# Mutating a nanobody against a bacterial acyl carrier protein

The nanobody covers a mostly helical patch of a bacterial acyl carrier protein, where leucines, a valine and phenylalanines lie among serines, lysines and acidic side chains. Every structure and every change in binding described here is predicted, not measured.

Target sequence: MTELRETVRQFILANFLQGEDPSNLTDDTELKESGILDSLSTLKLVSFLEETFKVEFEANDLDAGNLASLASIEKLVRSKQK

Starting nanobody: QVQLVESGGGLVQPGGSLRLSCAASGIILSEYIAGWYRQAPGKQRELVARSLRSRITEYADSVKGRFTISRDNDKSTVYLQMNSLKPEDTAVYYCNIVPINAPGYGEGESWGQGTQVTVSS

Predicted structure:
């Protein structure tokens, strides 16, 4: 797991899965389907990503496929870090 | 003390427009996700529009293209511009804020008292 992906994982654990075993959130966890990311938690995650990685997102970036997993989120962030 | 006061509601004919305002006191609005919800009689309260820092916005499908959420952080005010109003838009409209950096999904949220919008010929 990359440092970027681990940073995102820790944010999700601390904000939306407080008290959960960190190993319960994996690269393959379906974030939208599991209910971990709904529309509100998505906006909180987006704010975190923008501030932490110094990137800006557009509405199209937030489509469900781009936020479906830790791997998808990392790919999205890296696509903005050119 | 956080206070949200909505205004701008009223009676309007179909096709008309209204601009709702939500004056937010006791907060720094840029630190919040802001939104508008509505509730018609006998129905559940539903999201109408929500914004993160004015740039990222979300709308209910039923209002896309007709409603615009905006904010003025200097005046600590959230707006909802409602155009092409339909009878189906009749509801009490509520302003809502949620702290961006609070953990959880809706912790620390605040609601206004609501303003009535009635669309009728």

Residues are numbered sequentially along each chain, not by an antibody scheme. Of the binder's three loops, CDR1 meets target Leu40 and Leu43, CDR2 reaches from target Ser39 across to Leu62, and CDR3 lies over target Asn15, Phe16 and Lys44. Each variant is made from, and compared with, the best design so far, called the template. Mutated residues always belong to the binder, and the partners they touch belong to the target.

Variant 1. V98M and P103H alter CDR3, where Val98 rests on target Leu40 and Pro103 on Asn15. The result is predicted to be a far looser binder than the template. It cannot be placed reliably on the target, so no contacts explain the loss.

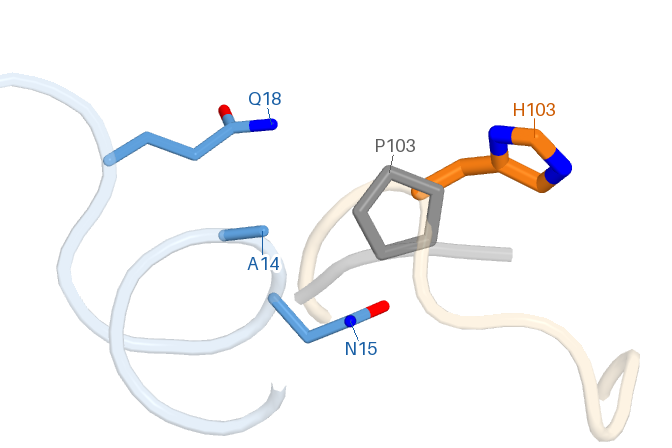
P103H is overlaid on the template's pose near target Asn15 and Gln18, with the old side chain gray, the new one orange and target residues blue. These views use one predicted model apiece and draw its polar contacts as dashes; only those that persist from model to model count as bonds in the text.

Variant 2. L52P replaces a CDR2 leucine lying against target Leu43, Val46 and Ser47. Y105H replaces a CDR3 tyrosine that touches Phe16, Ile36, Asp38 and Ser41 and hydrogen-bonds to the Ile36 backbone. Together they make for a much worse predicted binder. No clear binding position emerges; proline may distort its loop, and histidine offers a smaller ring.

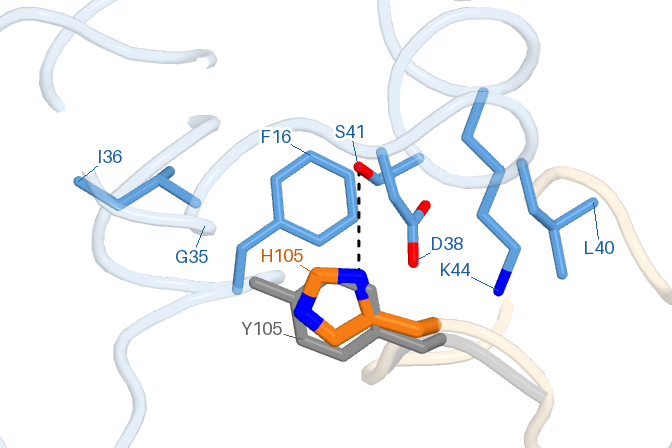
Y105H is shown beside target Phe16, Ile36 and Asp38.

Variant 3. I33D, R50Y and V98M change one residue per loop, all touching target Leu40. Ile33 and Arg50 also meet Leu43, and Arg50 hydrogen-bonds to Ser39. The modelled complex seems far more loosely bound. Its geometry is uncertain, but burying a charged aspartate against leucines is a plausible cost.

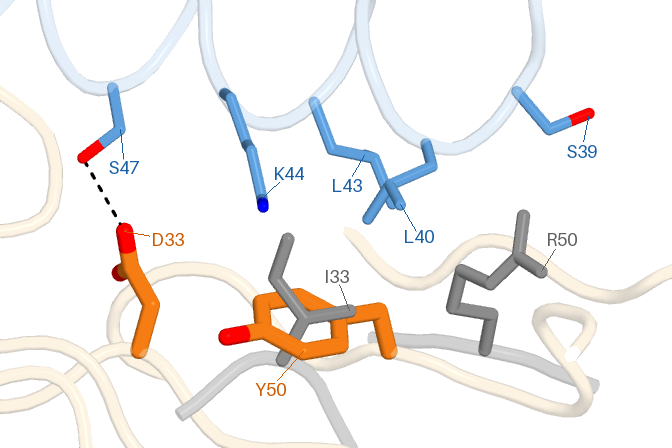
R50Y and I33D appear with target Ser39, Leu40 and Leu43.

Variant 4. V98W, A102D and G104Q enlarge three CDR3 residues. Val98 touches target Leu40, the backbones of Ala102 and Gly104 hydrogen-bond to Lys44, and Gly104 also bonds to the Asn15 backbone. Predicted affinity falls sharply. No dependable arrangement is found, perhaps because the loop cannot accommodate the added bulk.

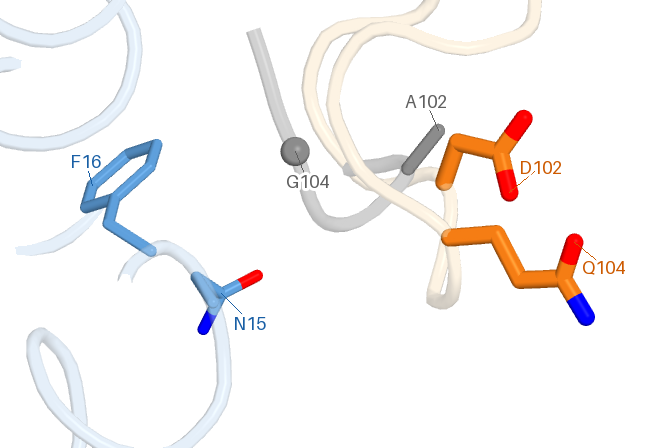
G104Q and A102D are overlaid on the template's pose near target Asn15 and Phe16.

Variant 5. R53K changes a CDR2 arginine that hydrogen-bonds to target Ser47 and forms a salt bridge with Glu51, while G106S changes a CDR3 glycine that grazes Leu40. The computed verdict is a gain, and both mutations enter the template. Lys53 pairs with target Glu50 instead, and Ser106 still only grazes Leu40. Binder Arg55 gains contact with target Glu58, and the Tyr105 backbone bonds to Lys44. The new charge pairing may be what helps, although neither mutation is tested alone.

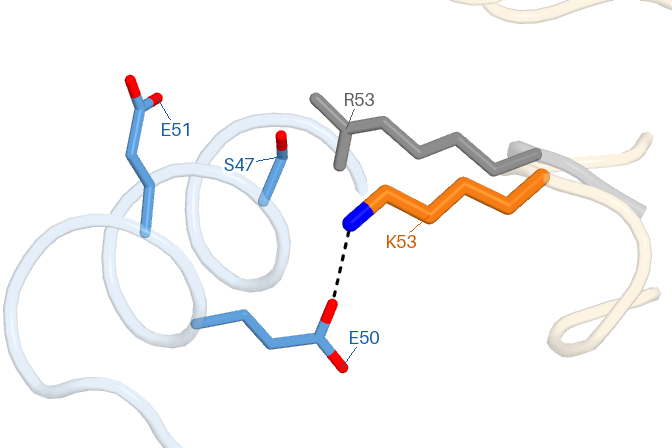
R53K is shown with target Ser47, Glu50 and Glu51.

Variant 6. R55N, A102Q and G104L alter two CDR3 backbone partners of target Lys44 and a CDR2 arginine. Arg55 forms salt bridges with target Glu50 and Glu56, touches Glu58 and bonds to the Phe57 backbone. This binder is predicted to be looser than the template. Asn55 hardly reaches the target. The backbone bonds at 102 and 104 survive, but Leu104 now touches Phe16, Leu40 and Lys44, while Tyr105 loses Phe16 and Ile36, suggesting that the leucine displaces it.

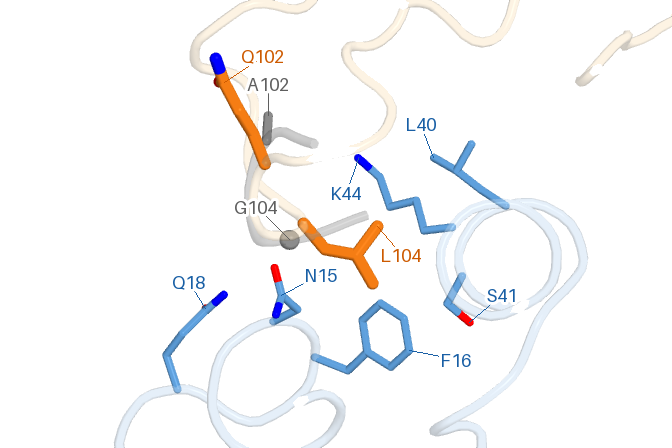
G104L and A102Q appear with target Asn15, Phe16 and Lys44.

Variant 7. Y105S removes the ring lying against target Phe16 and Ile36, and S106R lengthens a residue at the fringe of Leu40. The pair makes for a worse predicted binder. Ser105 keeps only its backbone bond to Lys44, and Pro103 leaves Asn15. Arg106 settles against Leu40 and the Pro99 backbone bonds to Lys44, apparently too little compensation.

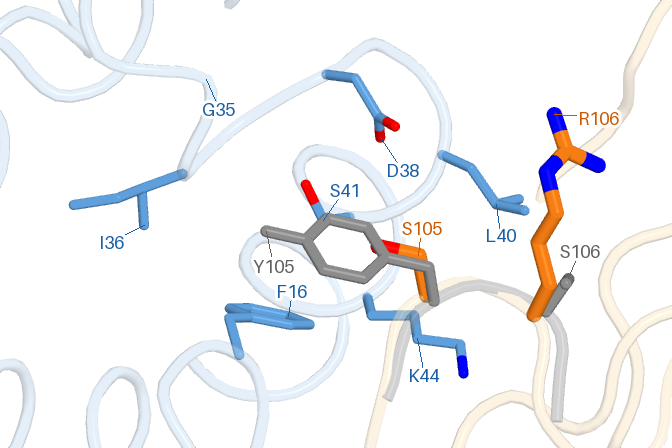
Y105S and S106R are shown near target Phe16, Ile36 and Leu40.

Variant 8. K53R reverts the lysine paired with target Glu50, and A102G trims a residue whose backbone bonds to Lys44. The modelled complex seems more loosely bound. Arg53 reaches Ser47, Glu50 and Glu51, and Gly102 keeps its bond, but Arg55 loses target Glu58 and Pro103 loses Asn15. Extra polar contacts need not help, and glycine may also make CDR3 too flexible.

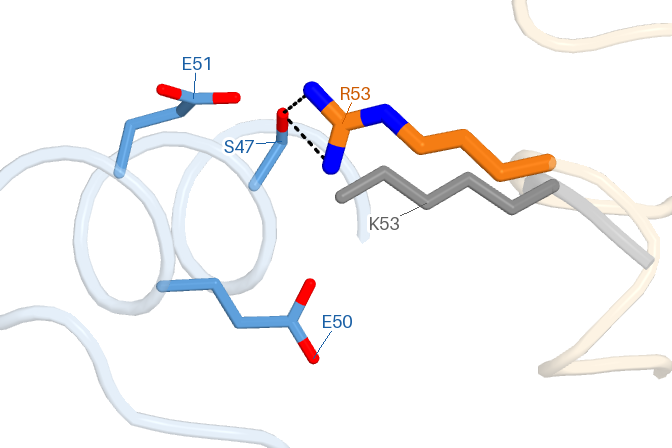
K53R appears beside target Ser47, Glu50 and Glu51.

Variant 9. L52Y and Y105R replace the leucine on target Leu43, Val46 and Ser47 and the tyrosine beside Phe16 and Asp38. Predicted affinity decreases. Tyr52 hydrogen-bonds to Ser47 but loses Val46. Arg105 keeps Phe16 and forms a salt bridge with Asp38, yet no longer nestles against Ile36 or Ser41. The new polar bonds probably do not repay the loss of close fit.

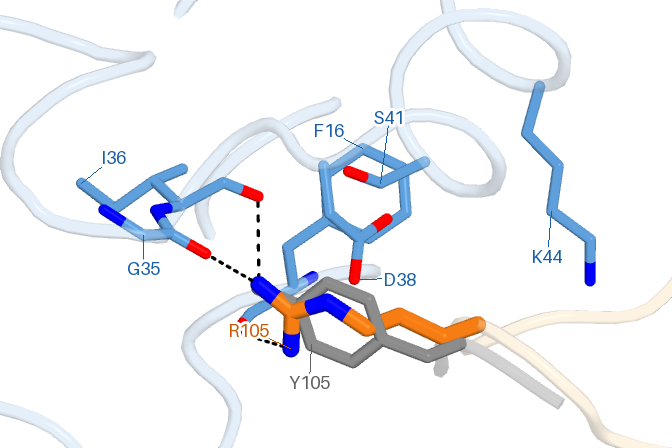
Y105R is shown with target Phe16, Gly35, Ile36 and Asp38.

Variant 10. L52I moves the branch point of the side chain on target Leu43 and Val46, and G104K replaces the glycine bonded to Asn15 and Lys44. The computed verdict is a large loss. The binder's placement is unresolved, though a lysine so near target Lys44 could be repelled.

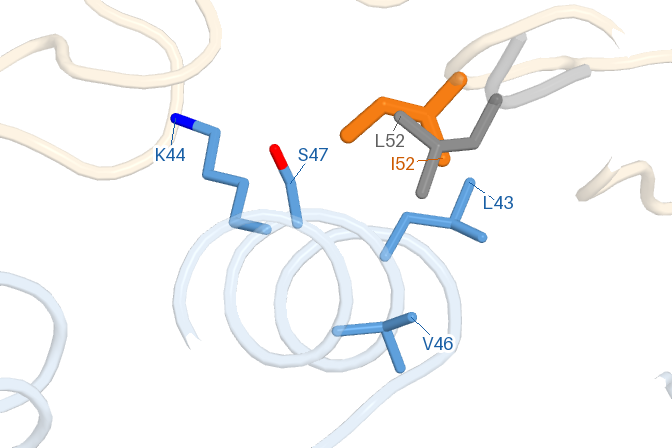
L52I appears with target Leu43, Val46 and Ser47.

Variant 11. E31G, Y105G and S106G strip three side chains. Glu31 in CDR1 has no steady partner, Tyr105 covers the patch around target Phe16, and Ser106 skims Leu40. The result is a far looser predicted binder. Gly105 retains just the backbone bond to Lys44, and Pro103 loses Asn15. The missing ring and a floppy run of glycines are likely causes.

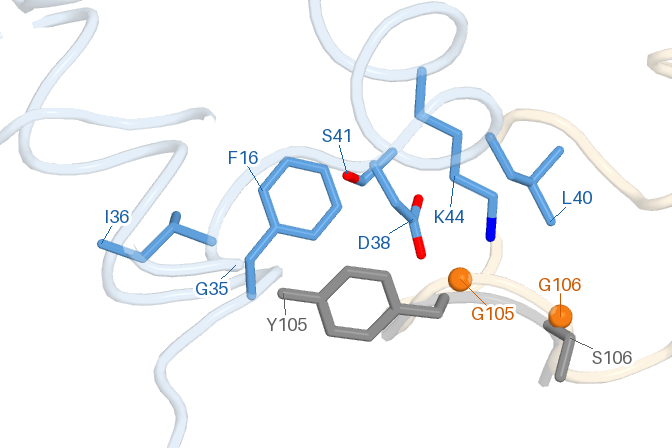
Y105G and S106G are shown near target Phe16, Leu40 and Lys44.

Variant 12. R55S shortens the arginine among target Glu50, Glu56 and Glu58, and G104N replaces the glycine bonded to Asn15 and Lys44. They make for a much worse predicted binder. Both new residues only brush the target. Ala102 loses its Lys44 bond and Tyr105 shifts from Phe16 toward Leu40, which suggests an unfavorable rearrangement of CDR3.

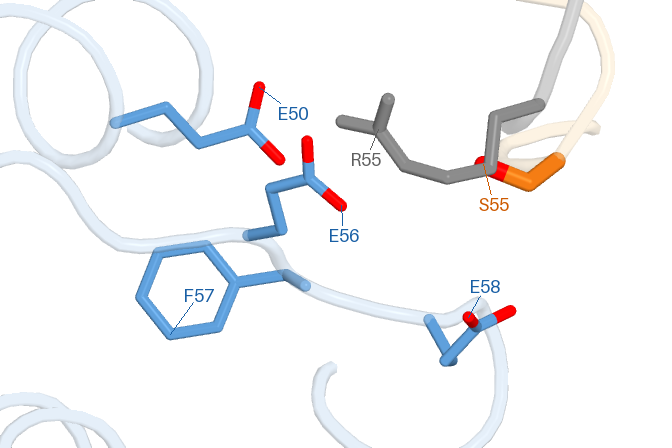
R55S appears with target Glu50, Glu56, Phe57 and Glu58.

Variant 13. Y105F removes the hydroxyl from the tyrosine bonded to the target's Ile36 backbone, and S106H enlarges the serine near Leu40. The modelled complex seems more loosely bound. Phe105 still touches Phe16, Asp38 and Ser41 but loses Ile36 and the Lys44 bond, while His106 leans on Leu40. The hydroxyl may help seat the ring, though the histidine could share the blame.

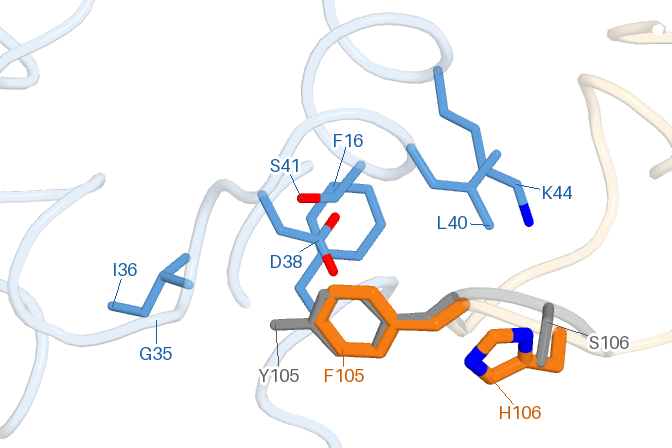
Y105F and S106H are shown beside target Phe16, Ile36 and Leu40.

Variant 14. I56K changes the CDR2 isoleucine against target Leu62, and A102P changes a backbone partner of Lys44. Predicted affinity drops steeply. No trustworthy pose results; a charge beside Leu62 and a proline constraining CDR3 are both possible reasons.

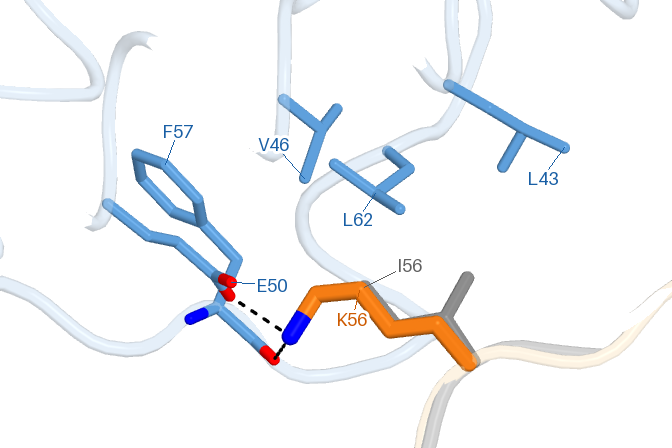
I56K appears with target Val46, Phe57 and Leu62.

Variant 15. K53R and Y105S replace the lysine paired with target Glu50 and the ring on Phe16 and Ile36. The computed verdict is a loss. Arg53 again reaches Ser47, Glu50 and Glu51, and Ser105 hydrogen-bonds to Asp38. A small polar side chain seems a poor substitute for the ring's broad contact.

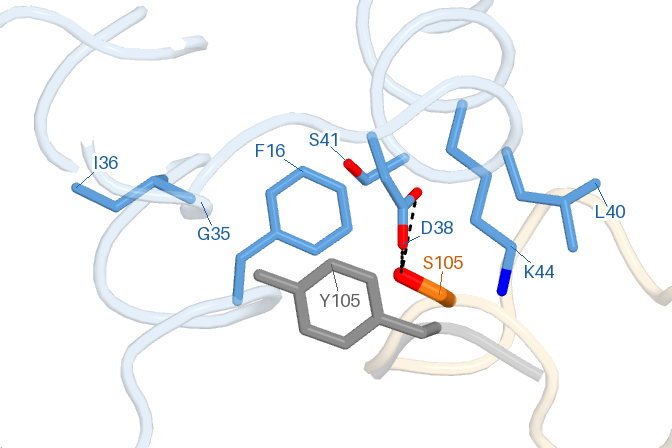
Y105S is shown near target Phe16, Ile36 and Asp38.

Variant 16. R55N shortens the arginine lying along target Glu56 and Glu58, and G104A adds a methyl group to the glycine bonded to Asn15 and Lys44. This binder is predicted to be far looser than the template. Asn55 makes only glancing contact, and Ala104 keeps Lys44 but not Asn15. Ala102, Pro103 and Tyr105 each lose an interaction, so even a methyl may disturb this turn.

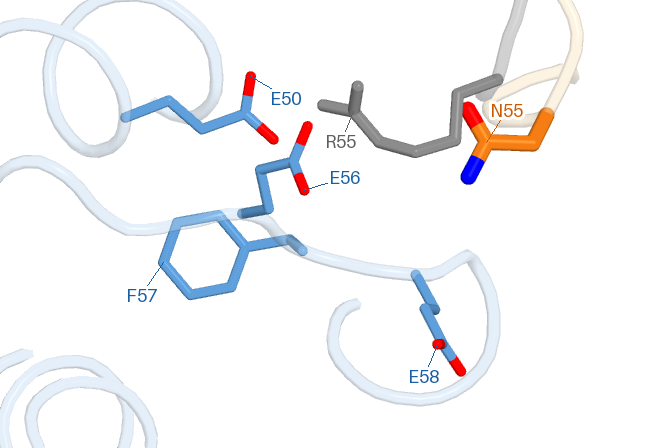
R55N appears beside target Glu56, Phe57 and Glu58.

Variant 17. V98F, P103D and Y105T change CDR3 residues resting on target Leu40, Asn15 and the Phe16 patch, respectively. They make for a much worse predicted binder. Its position is undetermined, so crowding at Leu40 and loss of the tyrosine ring remain guesses.

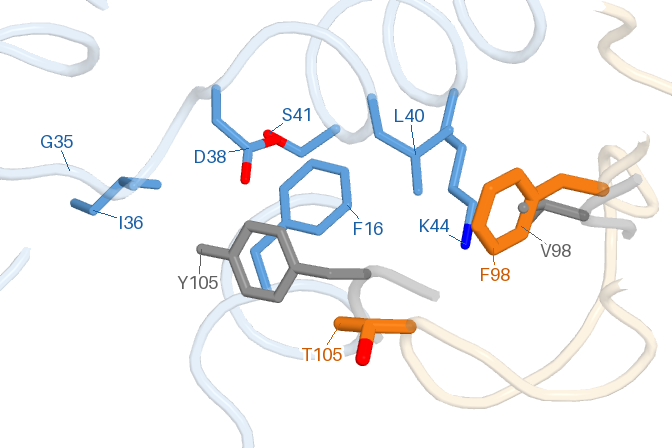
Y105T and V98F are shown with target Phe16, Asp38 and Leu40.

Variant 18. I33P replaces the CDR1 isoleucine on target Leu40 and Leu43, and A102L enlarges the alanine bonded to Lys44. The modelled complex seems far more loosely bound. No settled arrangement appears. Proline lacks a backbone amide hydrogen and may disrupt the local fold, but the leucine could also contribute.

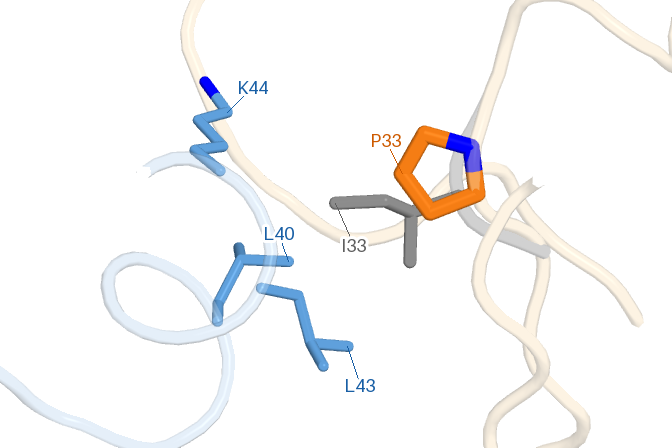
I33P is overlaid on the template's pose near target Leu40, Leu43 and Lys44.

Variant 19. R50L, R55F and I100E span CDR2 and CDR3. Arg50 bonds to target Ser39 and lies on Leu40 and Leu43, Arg55 pairs with target Glu50 and Glu56, and Ile100 skims Lys44 and Ser47. Predicted affinity increases, and all three enter the template. Leu50 fits against Ser39 and both leucines, Phe55 rests on target Glu58, and Glu100 hydrogen-bonds to Ser47. The Pro99 backbone gains a bond to Lys44, though Pro103 leaves Asn15 and Tyr105 loses its Ile36 bond. Removing a charge from beside the leucines may help, but no mutation can be credited alone.

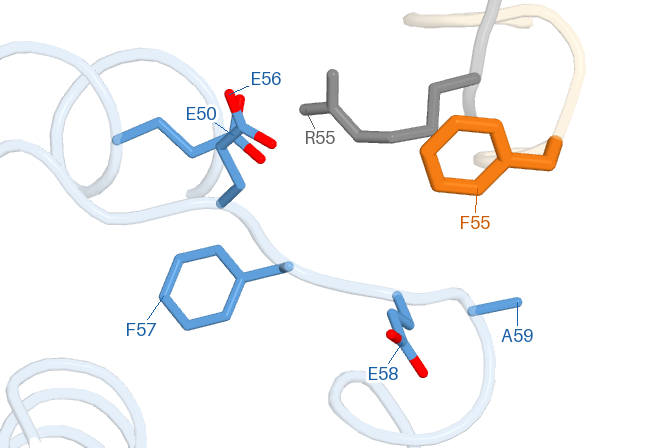
R55F appears with target Glu50, Glu56, Phe57 and Glu58.

The best design is variant 19, which carries R50L, R53K, R55F, I100E and G106S. It is predicted to bind far better than the starting nanobody, with a confidently modelled interface.

Final nanobody: QVQLVESGGGLVQPGGSLRLSCAASGIILSEYIAGWYRQAPGKQRELVALSLKSFITEYADSVKGRFTISRDNDKSTVYLQMNSLKPEDTAVYYCNIVPENAPGYSEGESWGQGTQVTVSS

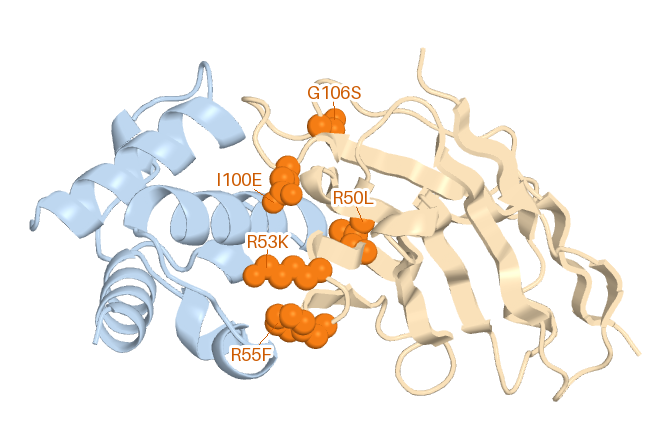
The final complex shows the target in pale blue, the binder in pale orange and the side chains that differ from the start as orange spheres.

Because mutations always come in groups, the lessons for single positions are inferences. The predictions favor aliphatic side chains at binder positions 33, 50, 52, 56 and 98, covering target Leu40, Leu43, Val46 and Leu62. Around that core they favor Lys53 facing target Glu50, a hydrogen-bonding Glu100 beside Ser47, and a side chain at 55 large enough to reach target Glu58. Phenylalanine serves there, so salt bridges from that position appear dispensable.

In CDR3, the predictions favor keeping Ala102 and Gly104, whose backbones hold target Lys44, and Tyr105, whose ring covers Phe16 while its hydroxyl finds a polar partner. They disfavor new charges or prolines in the hydrophobic core, extra bulk at 98 or 104, short polar residues at 55, and trading the tyrosine's close fit for an added hydrogen bond or salt bridge.